# Design review: a minibinder against the probable enoyl-CoA hydratase echA8

The target is echA8, a probable enoyl-CoA hydratase from Bacteroidota.

Target sequence: MSYENILLKKEDKLSIITINRPESLNALNAKTIQEISSALDELNADTSCRVIILTGSGEKSFVAGADIKEFSEFGQERAEELARNGQNTLFNKIENMSKPVIAAVNGFALGGGLELAMACHIRYASENARLGLPEVTLGLIPGYGGTQRLPKLVGKGIANEMIFSAKMILAQKAKEIGLVNEVYPIEELLTKTKELANTIAYNSPMAISKAINAVNLSDTEKGFETEIKYFGELFEMADKKEGVTAFLEKRKPNF

Starting minibinder, 82 residues: DEDEEEVEELKKEISKLLHEAFDYFYELTEKGKADPKDIRDFWEIVGDLGYWDENANGDKEEMKELIKKLKKLKKKFKKKLK

Predicted complex (target, then binder):
Amino acid sequence: MSYENILLKKEDKLSIITINRPESLNALNAKTIQEISSALDELNADTSCRVIILTGSGEKSFVAGADIKEFSEFGQERAEELARNGQNTLFNKIENMSKPVIAAVNGFALGGGLELAMACHIRYASENARLGLPEVTLGLIPGYGGTQRLPKLVGKGIANEMIFSAKMILAQKAKEIGLVNEVYPIEELLTKTKELANTIAYNSPMAISKAINAVNLSDTEKGFETEIKYFGELFEMADKKEGVTAFLEKRKPNF
Amino acid sequence: DEDEEEVEELKKEISKLLHEAFDYFYELTEKGKADPKDIRDFWEIVGDLGYWDENANGDKEEMKELIKKLKKLKKKFKKKLK
């Protein structure tokens, strides 16, 4: 596969998608969205890939730009179509992946960039990360899920403050409010993200796939019943048999 | 080709100015001096670069306008650090 705006690197059970527009600080445009989506389809089909890391190239920006010229002349119908298509092509796809996606937020994550990080299942950030949703300064709201995912992560009060004020928050504040899981120096970020990814990759892919879907339903009427169904289904699957057998034999499982 | 060389020099200048403006802006965020208008201006110009780069037609007039915007933004951010 040949990508123009991203790099895809496969390392054993991990794969790394790097947004690679450092000259423009990794601005998120339609082509980059499509390329990430295509890379995710490739990695979903690759049985050797268990965990995906998404990051930006360089040390300044994860994703920091708005594609204002693309939509400046849109009416309501085209604007809704843009938002719907973008959300489904990439943001909802990430959230509903059967494999974990970890964002290594290596710098500024603004607007659609923060929305992209929030669509990932886990977020580690570098100390120089700055996070915000500035869309109201244009008379808009976040269009790629920011009004939906941010409150689930930080609570409605903090989400409202960030969205209404358009303020940026620093990496340590993002950790304090639950927006990111952990903060590291920029030079350690990818190494620490790979450590987590390897820990995850050692565990049952079958169990993790079910866990992703169950957690996504945690605020819905179906959540508890889905958990019960998935719990039971795993009893008929190979990874449960291997995990229990390895435990009883006092050895490491080979999933 | 002289046009192709000029386009490449303009691209290099745009990238240089963007990163210089970023460095000043980052320092503003460190000092708590980046207000929402500063955030929008930075966010917008990075987006303008992303749009231009994807549509990469080499329009020198647009590139020169971007350079003007970047020089103005860089100067604004540098002045706010005083």

The site consists mostly of loops. Its largely nonpolar centre includes target Leu25, Ala64 to Ala66, Phe108, Leu110, Pro134, Leu138 and Met168, bordered by the charged Arg21, Lys60, Asp67, Lys69 and Arg130. The binder's first helix runs from target Leu25 to Arg130, while its second crosses the centre toward target Asp67.

All structures and effects on binding described here are computed, not measured. Each trial mutates the best design so far, called the reference, and is compared with it.

## Trial 1: Glu54Leu

Glu54Leu comes out level with the starting design in the prediction and is not kept. In the second helix, Glu54 rests against target Asn29 and Lys31 and hydrogen-bonds to the latter's backbone, but lies near the like charge of target Asp67. Leucine only grazes the surface, so relief of repulsion may offset the lost contacts.

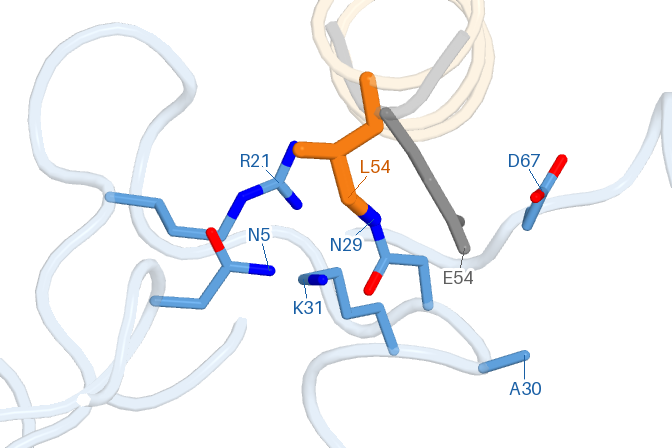
Glu54Leu, with the old side chain gray, the new one orange and target residues, including Asn29, Lys31 and Asp67, blue. Here and below, any dashes link polar atoms that lie close in one sampled model; a bond that most other predictions lack is treated as absent in the text.

## Trial 2: Tyr26Met

Tyr26Met leaves the prediction about unchanged, and the reference stands. Methionine lies against the same target residues as this first-helix tyrosine, Phe108, Asn128 and Arg130, but loses the hydrogen bond to the arginine. Neither the ring nor that bond appears essential.

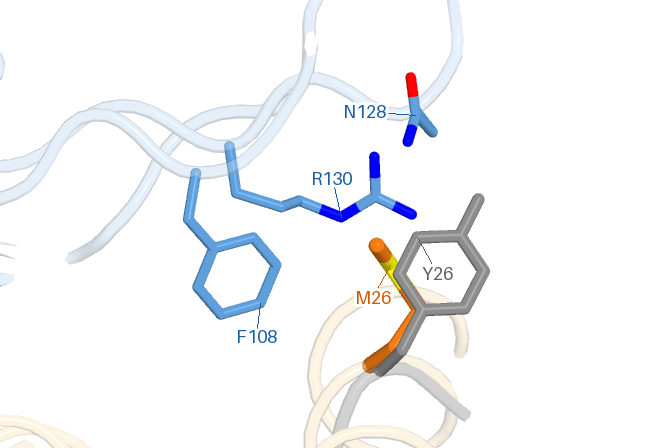
Tyr26Met beside target Phe108, Asn128 and Arg130.

## Trial 3: Tyr51His

Tyr51His comes out ahead in the prediction and becomes the reference. The second-helix tyrosine simply leans on target Asp67, Lys69 and Glu70. Histidine keeps the first two contacts and hydrogen-bonds to Asp67, suggesting that a compact donor suits this charged edge. Nearby, binder Gly50 gains a backbone hydrogen bond and Glu54 a salt bridge, both with target Arg21, which may also help.

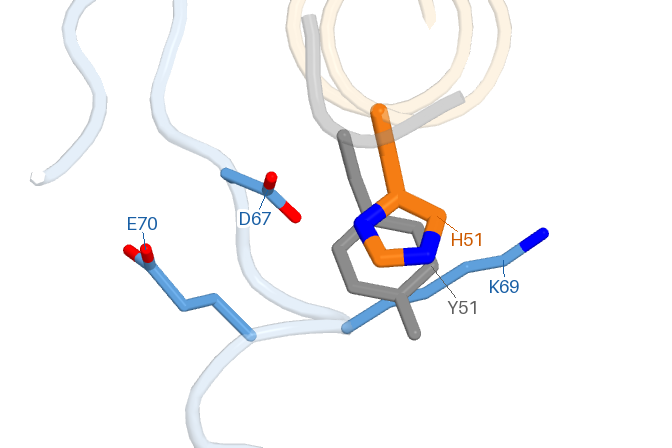
Tyr51His beside target Asp67, Lys69 and Glu70.

## Trial 4: Glu30Tyr, Leu49Arg, His51Trp, Glu54Trp

Together, Glu30Tyr, Leu49Arg, His51Trp and Glu54Trp fall far behind in the prediction and are dropped. In the reference, Glu30 pairs with target Arg130, Leu49 touches target Ser24, His51 bonds to target Asp67, and Glu54 pairs with target Arg21 and Lys31. The new residues cannot be placed reliably, so their contacts are unknown. Trading several polar partners for bulky rings is a plausible cause.

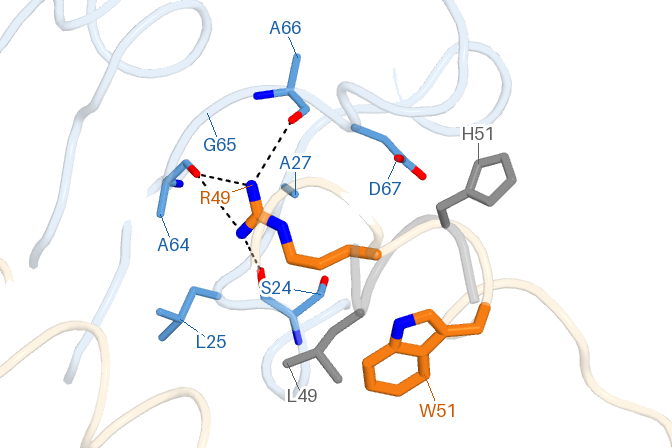
Leu49Arg and His51Trp with target residues including Ser24, Leu25 and Asp67.

## Trial 5: Tyr26Phe, Pro36Asn, Phe42Tyr, His51Arg

The prediction puts Tyr26Phe, Pro36Asn, Phe42Tyr and His51Arg behind the reference, which stays. Asn36 gains a hydrogen bond to the backbone of target Ser165, and Arg51 forms a salt bridge with target Asp67 while leaving Lys69. However, Phe26 cannot hydrogen-bond to target Arg130, and Tyr42 exchanges target Leu25 and Phe108 for Leu110. Disturbed central packing may outweigh the polar gains, though no mutation is isolated.

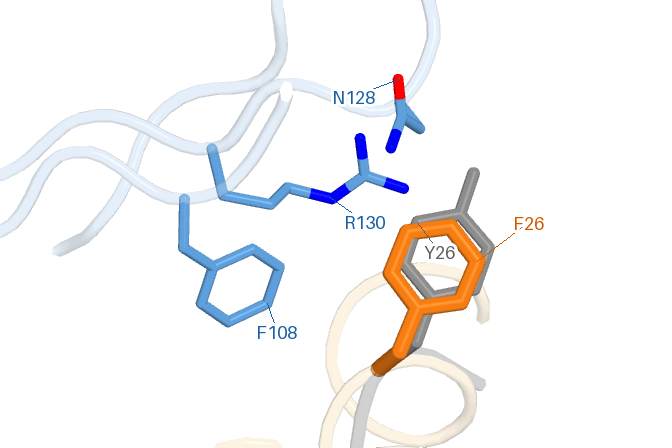
Tyr26Phe beside target Phe108, Asn128 and Arg130.

## Trial 6: Leu18Ala, Phe22Tyr, Gly47Ala, Glu62Lys

With Leu18Ala, Phe22Tyr, Gly47Ala and Glu62Lys, the design comes out behind in the prediction and is set aside. Ala18 hardly reaches target Leu25, which leucine covers, and reversing the charge at third-helix position 62 removes a salt bridge with target Lys69. Tyr22 adds a hydrogen bond to the backbone of target Lys60, while position 47 stays in marginal contact. The losses probably exceed that gain.

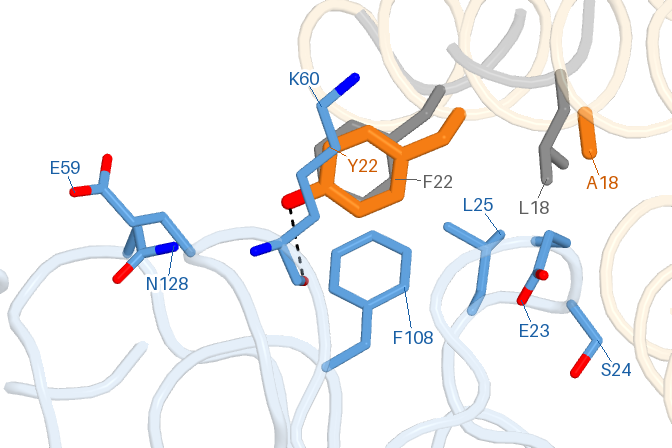
Phe22Tyr and Leu18Ala with target residues including Leu25, Lys60 and Phe108.

## Trial 7: Glu30Leu, Leu49Lys, Asp53Glu, Glu54Arg

Glu30Leu, Leu49Lys, Asp53Glu and Glu54Arg land far behind in the prediction, and none is kept. Leu30 gives up the salt bridge to target Arg130, Arg54 loses those to target Arg21 and Lys31, and Glu53 finds no lasting partner. Position 49 moves from target Ser24 to Asp67 and Glu70, suggesting that the binder shifts. Removing acids that face basic target residues is a likely contributor.

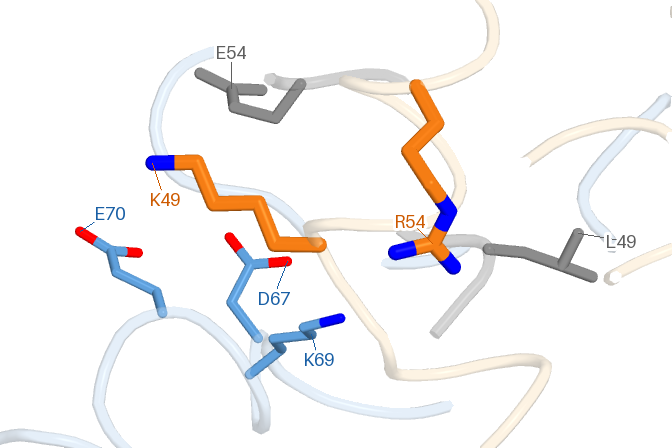
Glu54Arg and Leu49Lys with target Asp67, Lys69 and Glu70, the old binder superimposed on the new pose.

## Trial 8: Tyr26Asp, Phe42Glu, Gly50Ala, Glu62Gln

Combining Tyr26Asp, Phe42Glu, Gly50Ala and Glu62Gln leaves the design behind in the prediction, so the reference holds. Asp26 forms a salt bridge with target Arg130, and Ala50 adds contact with target Asp67, but Gln62 loses the pairing with target Lys69. Glu42 scarcely meets the surface that phenylalanine covers. A charge in that nonpolar centre is a likely liability, although it is not tested alone.

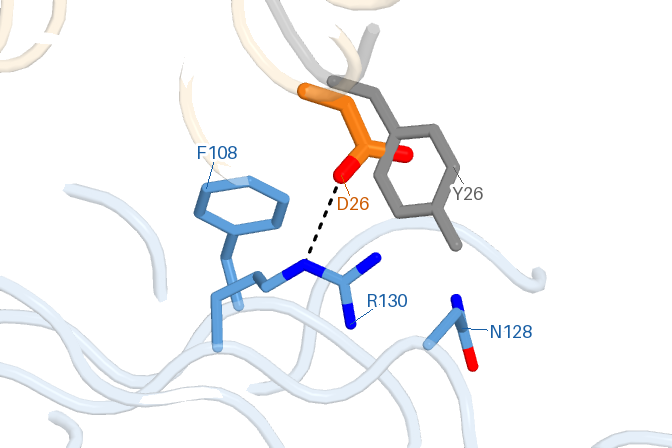
Tyr26Asp beside target Phe108, Asn128 and Arg130.

## Trial 9: Ser15Tyr, Phe22His, Tyr26Glu, Glu44Ile

Ser15Tyr, Phe22His, Tyr26Glu and Glu44Ile come out ahead in the prediction, and all enter the reference. Tyr15 reaches target Glu23, where serine has no stable contact, and binder His19 gains a hydrogen bond to the same residue's backbone. His22 preserves phenylalanine's packing and bonds to the backbone of target Lys60. Glu26 trades contact with target Arg130 for a hydrogen bond to Asn128, while Ile44 keeps target Ile68 but leaves Leu138. A broader hold on the target's loops may explain the gain, which belongs to the whole set.

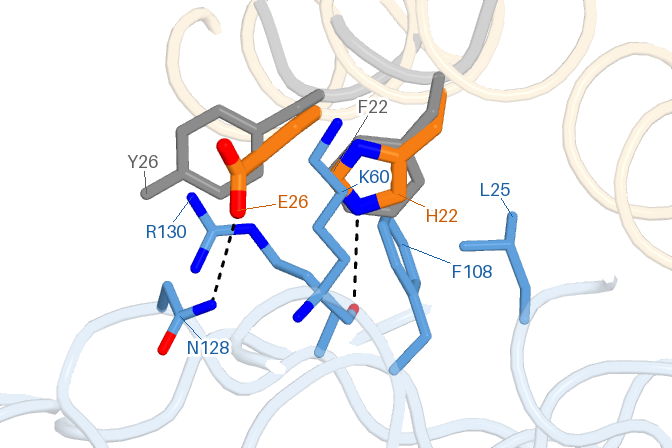
Phe22His and Tyr26Glu with target Leu25, Lys60, Phe108, Asn128 and Arg130.

## Trial 10: Thr29Asp

Thr29Asp makes no clear difference to the prediction and is not adopted. A salt bridge replaces threonine's hydrogen bond to target Arg130, and contact with target Met168 remains. Binder Glu26 meanwhile leaves target Phe108. Exchanging one polar link for another apparently adds little here.

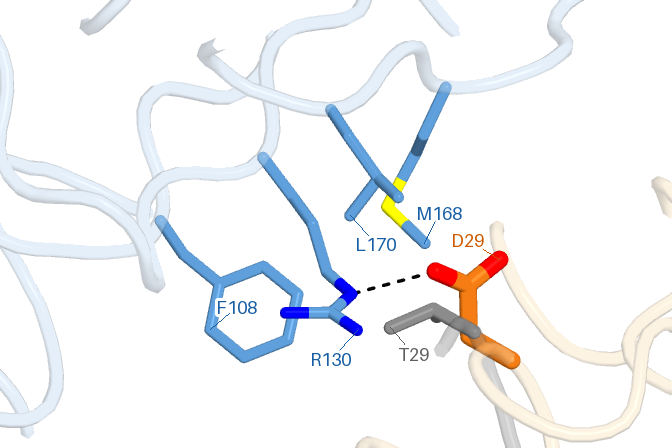
Thr29Asp with target Phe108, Arg130, Met168 and Leu170.

## Trial 11: Ala21Ile, Thr29Asp, Leu49Val, Asn55His

The prediction places Ala21Ile, Thr29Asp, Leu49Val and Asn55His ahead, making this the new reference. Asp29 again pairs with target Arg130, and now binder Glu26 does too. Val49 touches target Ser24 as leucine does, while positions 21 and 55 have no lasting target contact before or after. Since Thr29Asp alone is neutral, something among the other mutations seems necessary. They might adjust how the helices sit, but the contacts do not settle this.

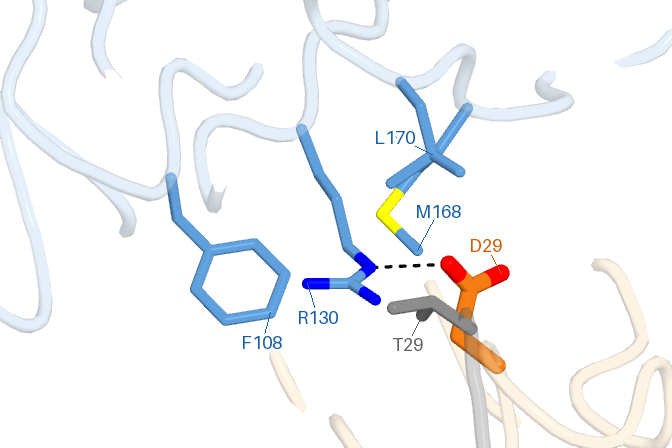
Thr29Asp in the combined variant, with target Phe108, Arg130, Met168 and Leu170.

## Trial 12: Glu54Ser

Glu54Ser is about even with the reference in the prediction, so glutamate stays. Serine retains the hydrogen bond that Glu54 now makes to target Asn29 and adds one to Arg21, while losing contact with Lys31. A negative charge thus seems dispensable here in this background.

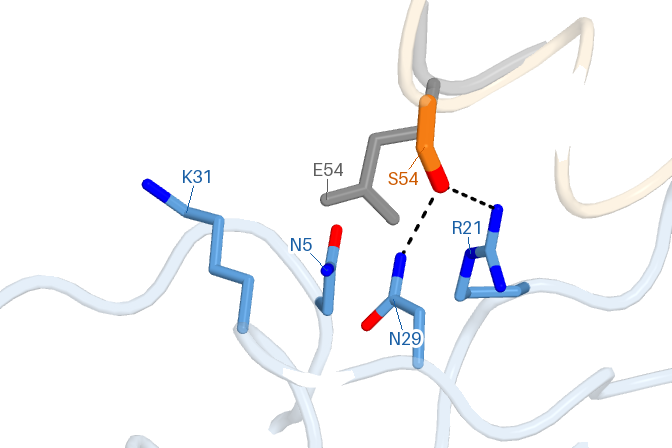
Glu54Ser with target Asn5, Arg21, Asn29 and Lys31.

## Trial 13: Tyr15Phe, Phe25Trp, Asp29Gln, Ile39Leu

Tyr15Phe, Phe25Trp, Asp29Gln and Ile39Leu come out behind in the prediction and are discarded. Phe15 still meets target Glu23, and Trp25 extends to target Arg130, but that arginine loses its salt bridges with binder positions 29 and 30. Leu39 swaps target Pro134 and Lys167 for Leu110. Either the disrupted acidic cluster or the altered packing could account for the setback.

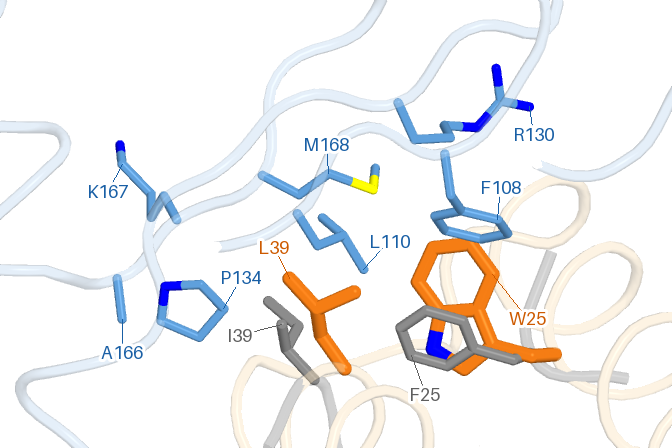
Ile39Leu and Phe25Trp with target residues including Phe108, Arg130, Pro134 and Met168.

## Trial 14: Leu18Arg, Asp23Trp, Phe25Tyr, Phe42Met

With Leu18Arg, Asp23Trp, Phe25Tyr and Phe42Met, the design drops far behind in the prediction, and the reference is retained. Arg18 bonds to the backbone of target Pro22 and Glu23, but binder His19 loses those same bonds. Trp23 forfeits the salt bridge to target Lys60. Met42 holds target Phe108 while losing Leu25 and Leu110, and Tyr25 keeps phenylalanine's partners. The polar and nonpolar losses probably compound.

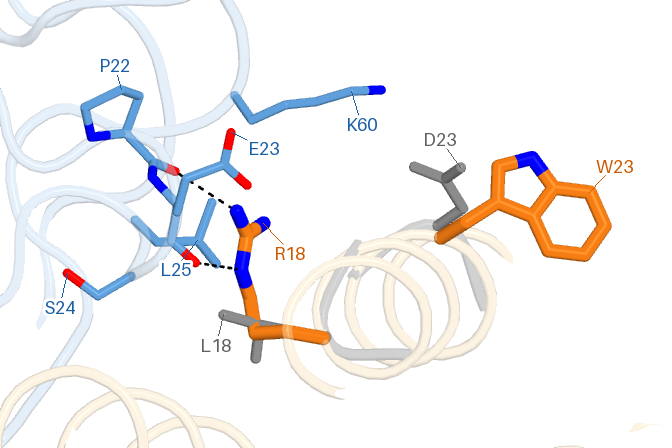
Leu18Arg and Asp23Trp with target Pro22 through Leu25 and Lys60.

## Trial 15: Trp43Phe

Trp43Phe finishes level in the prediction, and tryptophan is kept. The smaller ring still sits among target Gly65, Leu110, Gly111, Pro134 and Leu138. It gains target Ala64, but loses Glu135 and the backbone hydrogen bond with Ala66. This pocket appears to accept either aromatic side chain.

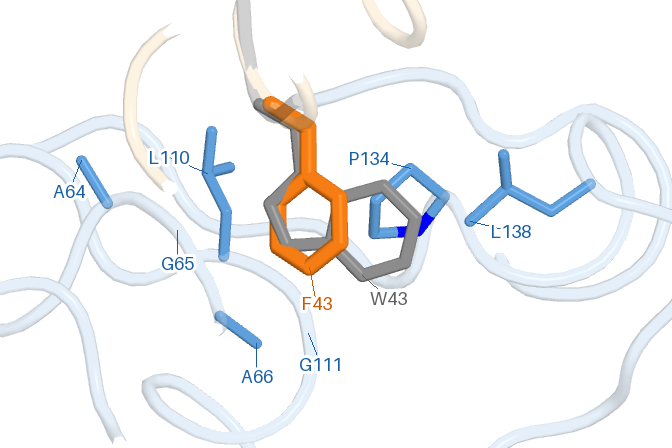
Trp43Phe with target Ala64, Gly65, Leu110, Gly111, Pro134 and Leu138.

## The final design

The best design is the reference from trial 11, which comes out far ahead of the start in the prediction and has a confidently modelled interface. It carries Ser15Tyr, Ala21Ile, Phe22His, Tyr26Glu, Thr29Asp, Glu44Ile, Leu49Val, Tyr51His and Asn55His.

Final sequence: DEDEEEVEELKKEIYKLLHEIHDYFEELDEKGKADPKDIRDFWIIVGDVGHWDEHANGDKEEMKELIKKLKKLKKKFKKKLK

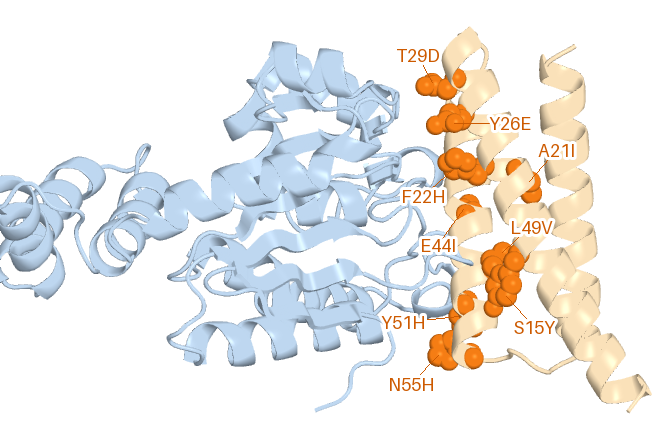
The final complex, with the target pale blue, the binder pale orange and side chains that differ from the start as orange spheres.

## What this target wants from a binder

The predictions favor a nonpolar core formed by binder Leu18, Phe25, Ile39, Phe42, Val46 and a tryptophan or phenylalanine at 43, covering target Leu25, Phe108, Leu110, Pro134 and Met168.

Around it, they favor matched polar partners. Binder His51 against target Asp67 is the only gain traced to one mutation. Support for the rest comes from combinations: acids at binder positions 26, 29 and 30 around target Arg130, binder His22 and Asp23 beside target Lys60, and binder Tyr15 and His19 against target Glu23. Binder position 54 is tolerant, accepting leucine or serine.

The predictions disfavor sets of mutations that replace binder Leu18 or Phe42, or strip the acids from positions 23, 29 or 30, although none of these changes is tested alone. An extra hydrogen bond or salt bridge is not expected to pay if it comes with poorer packing in the centre.